Binder design against deoxyribose-phosphate aldolase

The target is a deoxyribose-phosphate aldolase from the Terrabacteria group, with this sequence: MKLNRYLDHTLLKPEATEQQIDQVVREALENHFYSVMVNPYWVKHVHAQLAGSDVATACVIGFPLGANTTAIKVAEAKQAIADGVDELDMVINIGELKGDHYDAVQQDIESVVTVGHTADKVVKVIIETALLTDGEIVKASEIVADAHADFVKTSTGFSTRGASVHDISLMKGAVQDRIGVKASGGIHTRDEALAMIDAGATRLGVSASMAIIGK

The site is made of loops and the adjoining helices and strands, and mixes several aspartates with nonpolar side chains. The starting design is a helical minibinder of 66 residues: RRRLTYDQVRLAFFALPKPNRERFLARARAGEAGDDDVAEVEALLRERGIDVGPADLRRLRDRLRR

Co-folded model of the target and the binder:
């Protein structure tokens, strides 16, 4: 698979303007990136611009903190689906994971997965690896797979660090072939992108997509 | 050929090009996806180096029916 088709082409800055969103859409269409990844506000606009193409519309849910109530995450996912989203990237309740409240973490994920899968959408789950120990990364990844999400994903891009090869290796070891692994945050070069893929990632969340493909 | 879980079949299916995915989903929901539709998906996945058999793809189709 060509490198461009691993890329979720991302603009999640809170100050992003419509002009900047439109530029990201043009880049994704011209370079055949897998998706355009935006905040939910932009889903309807982006979906309309991508109509008829092979480029998916993606957004984030409960982002970046993961501390929204499950009911609000569900409502946000439902609205994004109504607006035409193809893929949803939710954030776990990190505090409940750290508190060892694993059933609560799993039920939160399952509620969003149910909404997404009923509508035949992809659901990815961000665990925010920068805030987790190695043991917590493994445990959170197992929970995500047990909840039947489509991907476990490293990072929001808003924490102290992004993805590492170490993170991807732990996540891939935990989920094996059950679900996909997405690396995100801090991936700026082709060599970094290839290293994440070699470690087991099958999707990359990146804003540096043009530099990664050598344009 | 080893049997795939439903989650694994879903993951593989979403590797298809978006127009092909959307066509298959619409036909499966309507109860209109036949053996030709399954064969097409299998062939497209094989082009991408993804080996999913017709029995697993029929299971996906059947679960999508509404």
């Amino acid at each position: 698979m060509k490198l461009n088709r691993y890329l979720d082409h991302t603009l999640l800055k809170p100050e992003a303007t419509e002009q900047q969103i439109d530029q990201v859409v043009r880049e994704a269409l011209e370079n055949h990136f897998y998706s355009v990844m935006v905040n939910p506000y932009w889903v309807k606009h982006v979906h309309a611009q991508l109509a008829g193409s092979d480029v998916a519309t993606a957004c984030v849910i409960g982002f970046p903190l993961g501390a929204n109530t499950t009911a609000i995450k569900v409502a946000e996912a439902k609205q994004a689906i109504a607006d035409g989203v193809d893929e949803l990237d939710m954030v776990i309740n990190i505090g409940e994971l750290k508190g060892d409240h694993y059933d609560a973490v799993q039920q939160d994920i399952e509620s969003v997965v149910t909404v997404g899968h009923t509508a035949d959408k992809v659901v990815k789950v961000i665990i925010e690896t920068a805030l987790l120990t190695d043991g917590e990364i493994v445990k959170a990844s197992e929970i995500v797979a047990d909840a039947h999400a489509d991907f476990v994903k490293t990072s929001t891009g808003f924490s102290t660090r992004g993805a590492s090869v170490h993170d991807i290796s732990l996540m891939k070891g935990a989920v094996q072939d059950r679900i996909g692994v997405k690396a995100s945050g801090g991936i700026h070069t082709r060599d970094e992108a290839l290293a994440m893929i070699d470690a087991g990632a099958t999707r990359l969340g990146v804003s540096a997509s043009m530099a990664i493909i050598g344009k | 050929r080893r049997r795939l879980t439903y989650d694994q079949v879903r993951l593989a299916f979403f590797a298809l090009p978006k127009p092909n995915r959307e066509r298959f989903l619409a036909r499966a929901r309507a109860g209109e996806a036949g053996d030709d539709d399954v064969a097409e998906v299998e062939a497209l996945l094989r082009e991408r180096g993804i080996d999913v058999g017709p029995a697993d793809l029929r299971r996906l189709r059947d679960r999508l029916r509404r």

Every structure and change in binding described here is computed, not measured.

The first candidate edits the binder from R to H at position 2 and F to M at position 14. R2 has no lasting contact, while F14, in helix 1, rests on target V122 and hydrogen bonds to target Y34 through its backbone. Computed binding goes down sharply. M14 keeps both interactions and H2 makes none, so the contacts do not explain the drop.

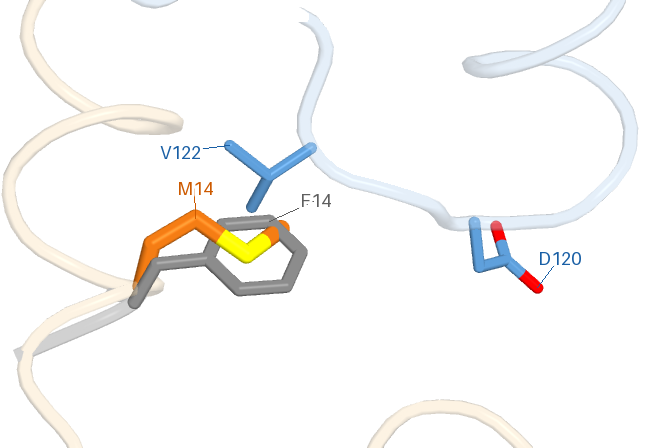
F to M at position 14 is shown near target D120 and V122, with the old side chain gray, the new one orange and target residues blue. Each close-up shows one of several predicted models, with close polar atoms joined by dashes; the discussion ignores those that don't recur across predictions.

The next candidate combines R to H at position 2, E to M at position 22 and R to F at position 29. In helix 2, E22 sits near the like-charged target D86, and R29 forms a salt bridge with target D120. Predicted affinity falls steeply, and the binder cannot be placed reliably. Losing the bridge may outweigh any relief of repulsion.

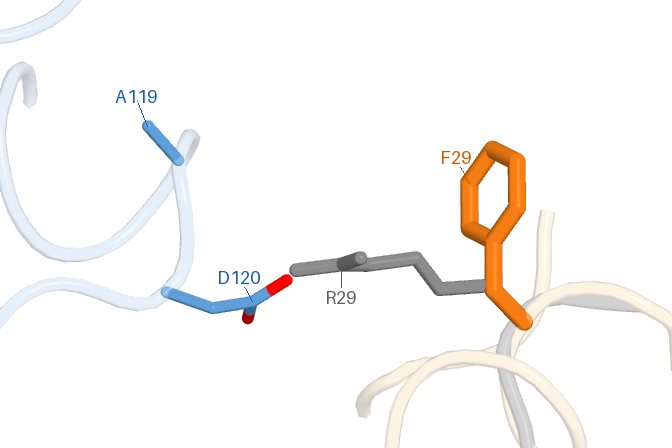
R to F at position 29 is overlaid on the earlier pose, beside target A119 and D120.

A to S at position 15 comes with P to N at position 19. A15 has no regular partner, and P19 lies against target D54. Computed binding goes up, making this the running best. N19 hydrogen bonds to D54 through both side chain and backbone, although binder K18 loses its own backbone bond there. Proline lacks a backbone NH, so supplying one may help.

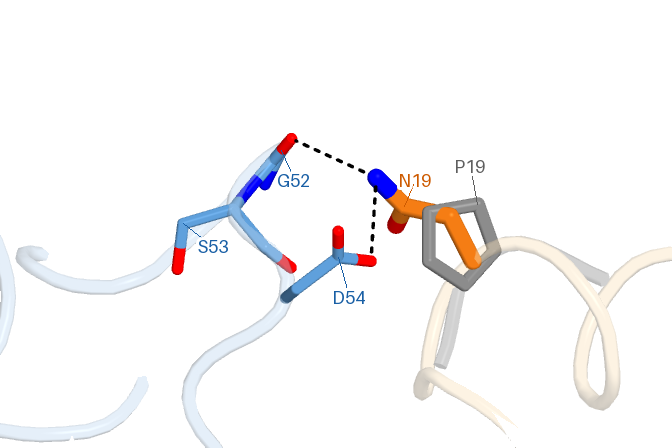
P to N at position 19 is shown with target G52, S53 and D54.

D to S at position 7 and Q to E at position 8 replace residues that hydrogen bond to target H148 and the backbone of target D177, respectively. The pair is expected to reduce affinity greatly, and no dependable pose emerges. Glutamate may be repelled by D177, and serine may be too short for H148.

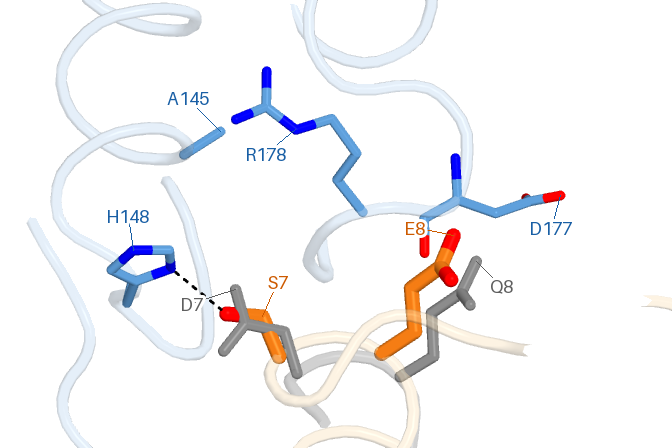
D to S at position 7 and Q to E at position 8 appear with target H148 and D177.

Another candidate has L to R at position 25 and R to D at position 66. L25 grazes target D120, while R66 forms a salt bridge with it and bonds to the backbone of target T118. Computed binding goes far down. R25 gains a bridge to D120, but D66 disengages, and binder N19 loses its side-chain hold on target D54 as K18 regains its backbone bond. An acid probably suits the D120 area poorly.

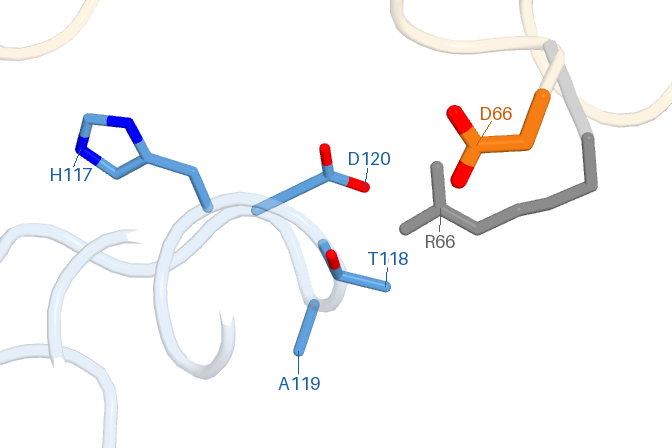
R to D at position 66 is shown near target T118 and D120.

Q to R at position 8, R to L at position 10 and R to N at position 66 come together. Q8 bonds to target D177, and R66 to target T118 and D120. R10 hydrogen bonds to target H117 and the K121 backbone, and pairs with target D150. Predicted affinity drops heavily, leaving the binder's placement uncertain. Leucine cannot replace R10's polar bonds, one plausible cause among the three edits.

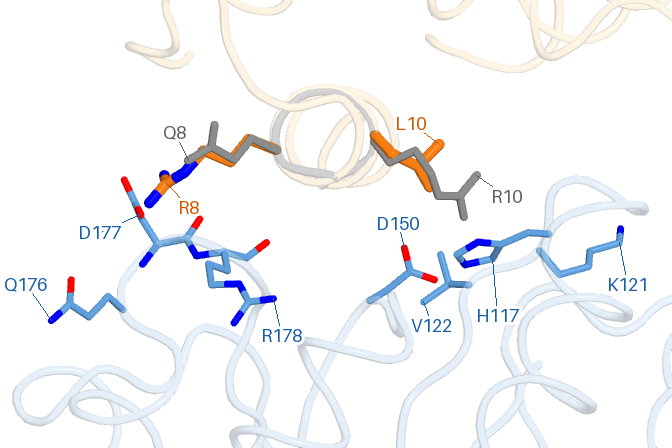
R to L at position 10 and Q to R at position 8 are overlaid on the earlier pose near target H117, D150 and D177.

In helix 4, P to L at position 54 accompanies L to M at position 64. Binder P54 has no persistent contact, and L64 just brushes target D120. These edits are expected to enhance affinity, and both join the running best. The new residues meet the target no more than the old ones did, so the contacts leave the gain unexplained.

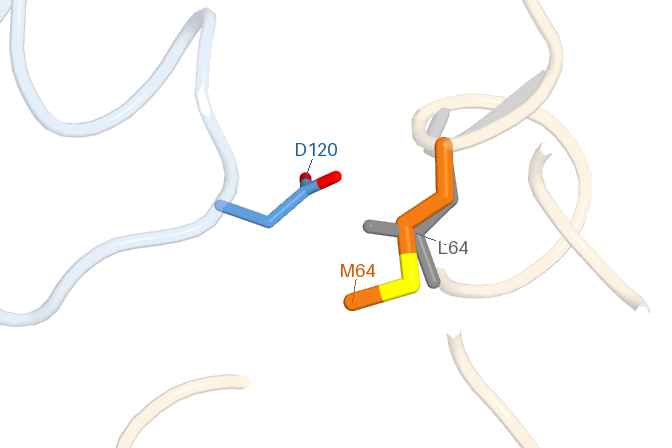
L to M at position 64 is shown beside target D120.

The following candidate carries K to R at position 18, N to A at position 19 and M to L at position 64. K18 touches target D54 and forms a salt bridge with target D86, N19 bonds to D54, and M64 skims target D120. Computed binding goes down a long way. R18 keeps the bridge and reaches the target backbone at S53 and V55, but A19 loses contact and binder R21 releases target Y34. Those losses, or arginine's bulk, may be responsible.

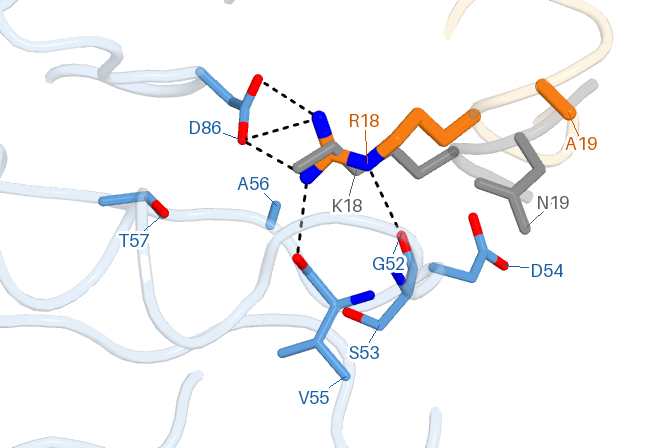
K to R at position 18 and N to A at position 19 appear with target S53, D54, V55 and D86.

R to F at position 10 is paired with K to R at position 18. R10 engages target H117, K121 and D150, and K18 meets target D54 and D86. Modelled affinity is much lower, with no trustworthy pose. Phenylalanine offers D150 no counter-charge, though R18 may also contribute.

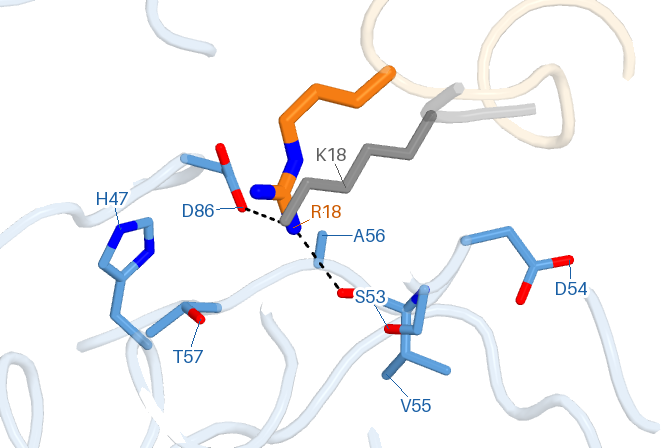
K to R at position 18 is shown near target D54 and D86.

K to R at position 18 returns with E to Y at position 22. Both old residues lie near target D86, K18 with opposite charge and E22 with like charge. Computed binding goes down markedly. R18 retains the salt bridge and bonds to the target backbone at L50, S53 and V55, binder N19 gains a bond to target G52, and Y22 finds no stable partner. The added bonds give no clear reason for the decline.

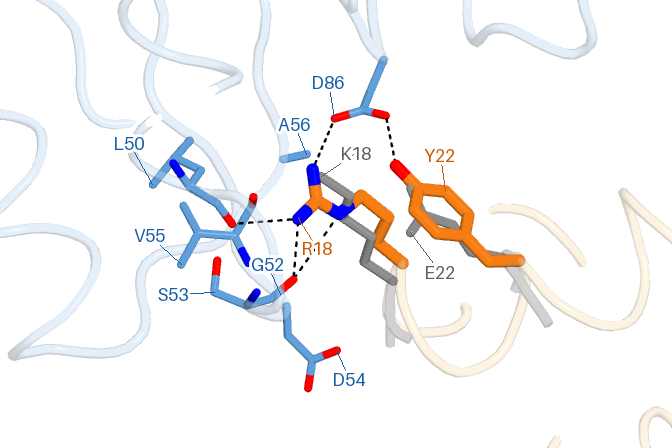
K to R at position 18 and E to Y at position 22 appear with target L50, S53, V55 and D86.

Q to F at position 8 and R to E at position 10 alter the partner of target D177 and that of target H117, K121 and D150. The edits are expected to reduce affinity severely, and the bound arrangement is unresolved. Glutamate would probably repel D150, and phenylalanine's side chain cannot make glutamine's hydrogen bond.

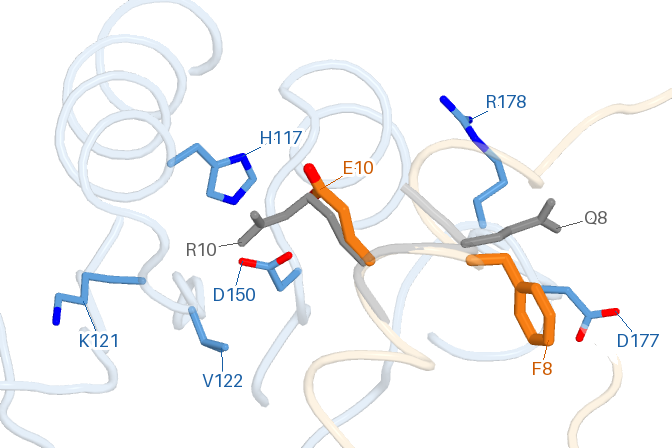
R to E at position 10 and Q to F at position 8 are overlaid on the earlier pose near target H117, D150 and D177.

Next come N to L at position 19, L to I at position 25 and R to E at position 48. N19 bonds to target D54, L25 leans on target D120, and R48, in helix 3, has no settled contact. Computed binding goes up, and all three edits are carried forward. L19 lies along target G52, S53 and D54, keeping the backbone bond, and I25 stays on D120. Binder K18 trades its D86 bridge for bonds to the target backbone at L50 and S53, P17 meets D54, and R66 loses its T118 bond. A closer fit to the D54 loop is a likely reason, though no edit is tested alone.

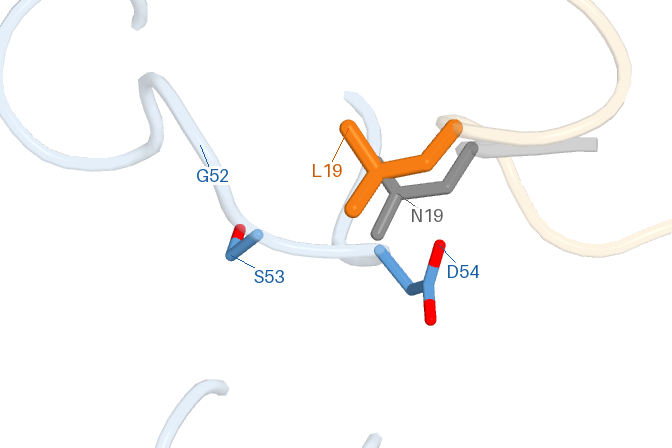
N to L at position 19 is shown against target G52, S53 and D54.

L to N at position 19 is tried with E to Q at position 42. L19 covers target G52 to D54, whereas E42 has no regular target partner. Computed binding is about level, so the running best stays. N19 hydrogen bonds to G52 and D54, and binder K18 returns from target L50 and S53 to D86. The two arrangements seem comparable.

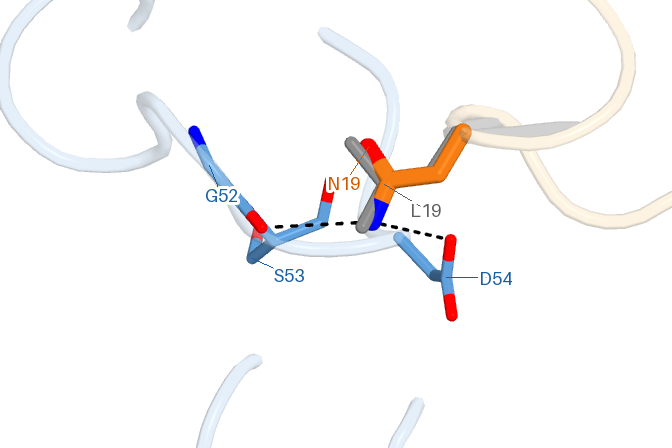
L to N at position 19 is shown with target G52, S53 and D54.

A related candidate has D to S at position 7, L to N at position 19 and E to Q at position 42. D7 bonds to target H148, and L19 lines the D54 loop. Predicted affinity is essentially unchanged, and nothing is kept. S7 only grazes target H148 and R178, binder L11 leaves target I179, and N19 and K18 rearrange as before. The H148 bond looks dispensable here, which points toward E8 in the earlier loss with S7.

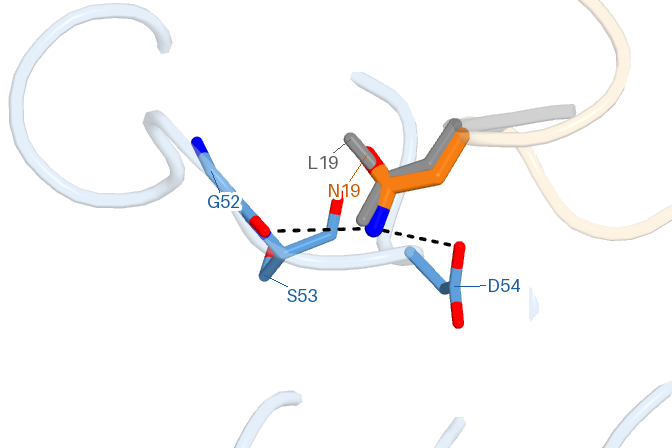
L to N at position 19 appears beside target G52, S53 and D54.

D to S at position 7 and L to N at position 19, facing target H148 and the D54 loop, now accompany V to T at position 9, which lacks a lasting contact. Computed binding holds roughly steady, and the running best stands. T9 makes no stable contact, S7 and N19 behave as before, and binder R66 regains target T118. The gains and losses appear to balance.

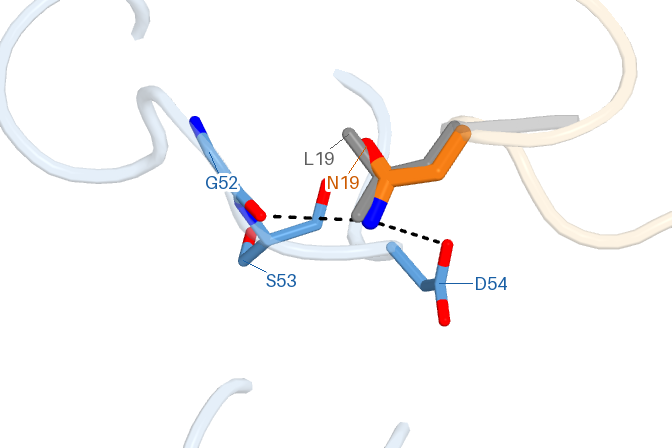
Target G52, S53 and D54 are drawn around L to N at position 19.

R to L at position 10 is combined with K to W at position 18. R10 holds target H117, K121 and D150, while K18 bonds to the target backbone at L50, S53 and V55. Computed binding goes down drastically, and no convincing pose is found. Neither replacement is charged, so two polar anchors are probably lost together.

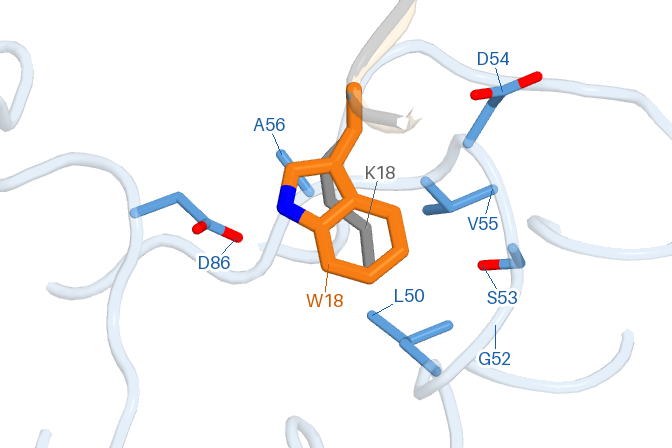
K to W at position 18 is overlaid on the earlier pose near target L50, S53 and V55.

The best design overall carries S15, L19, I25, E48, L54 and M64. Its interface is confidently modelled, and its predicted binding is far better than the start's. Its sequence is: RRRLTYDQVRLAFFSLPKLNRERFIARARAGEAGDDDVAEVEALLREEGIDVGLADLRRLRDRMRR

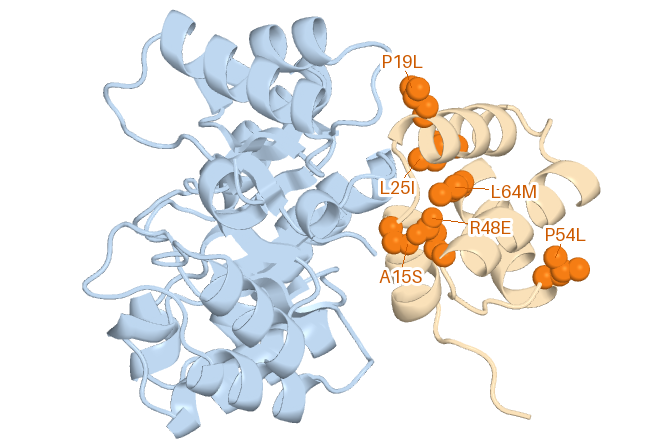
The final complex has the target in pale blue, the binder in pale orange and side chains that differ from the start as orange spheres.

The predictions favor an interface carried by binder helices 1 and 2. In helix 1, they favor arginine at position 10 for target H117, K121 and D150, and a neutral hydrogen-bonding glutamine at position 8 for target D177. Nonpolar L11, never edited, sits on target F151, I179 and G180, and aromatic F14 on target V122. Position 7 can take aspartate or serine.

In helix 2, they favor lysine at position 18 and either leucine or asparagine at position 19, both of which offer target D54 a backbone hydrogen bond and a side chain to rest against. Binder R21 bonds to target Y34, while an aliphatic residue at position 25 and arginine at position 29 meet target D120.

The predictions argue against removing the positive charge at position 10 or 29, replacing Q8 or F14, enlarging K18, or putting an acid at position 66. Replacing E22 never accompanies a gain, despite its nearness to target D86. Each of these cautions is an inference from candidates with several edits.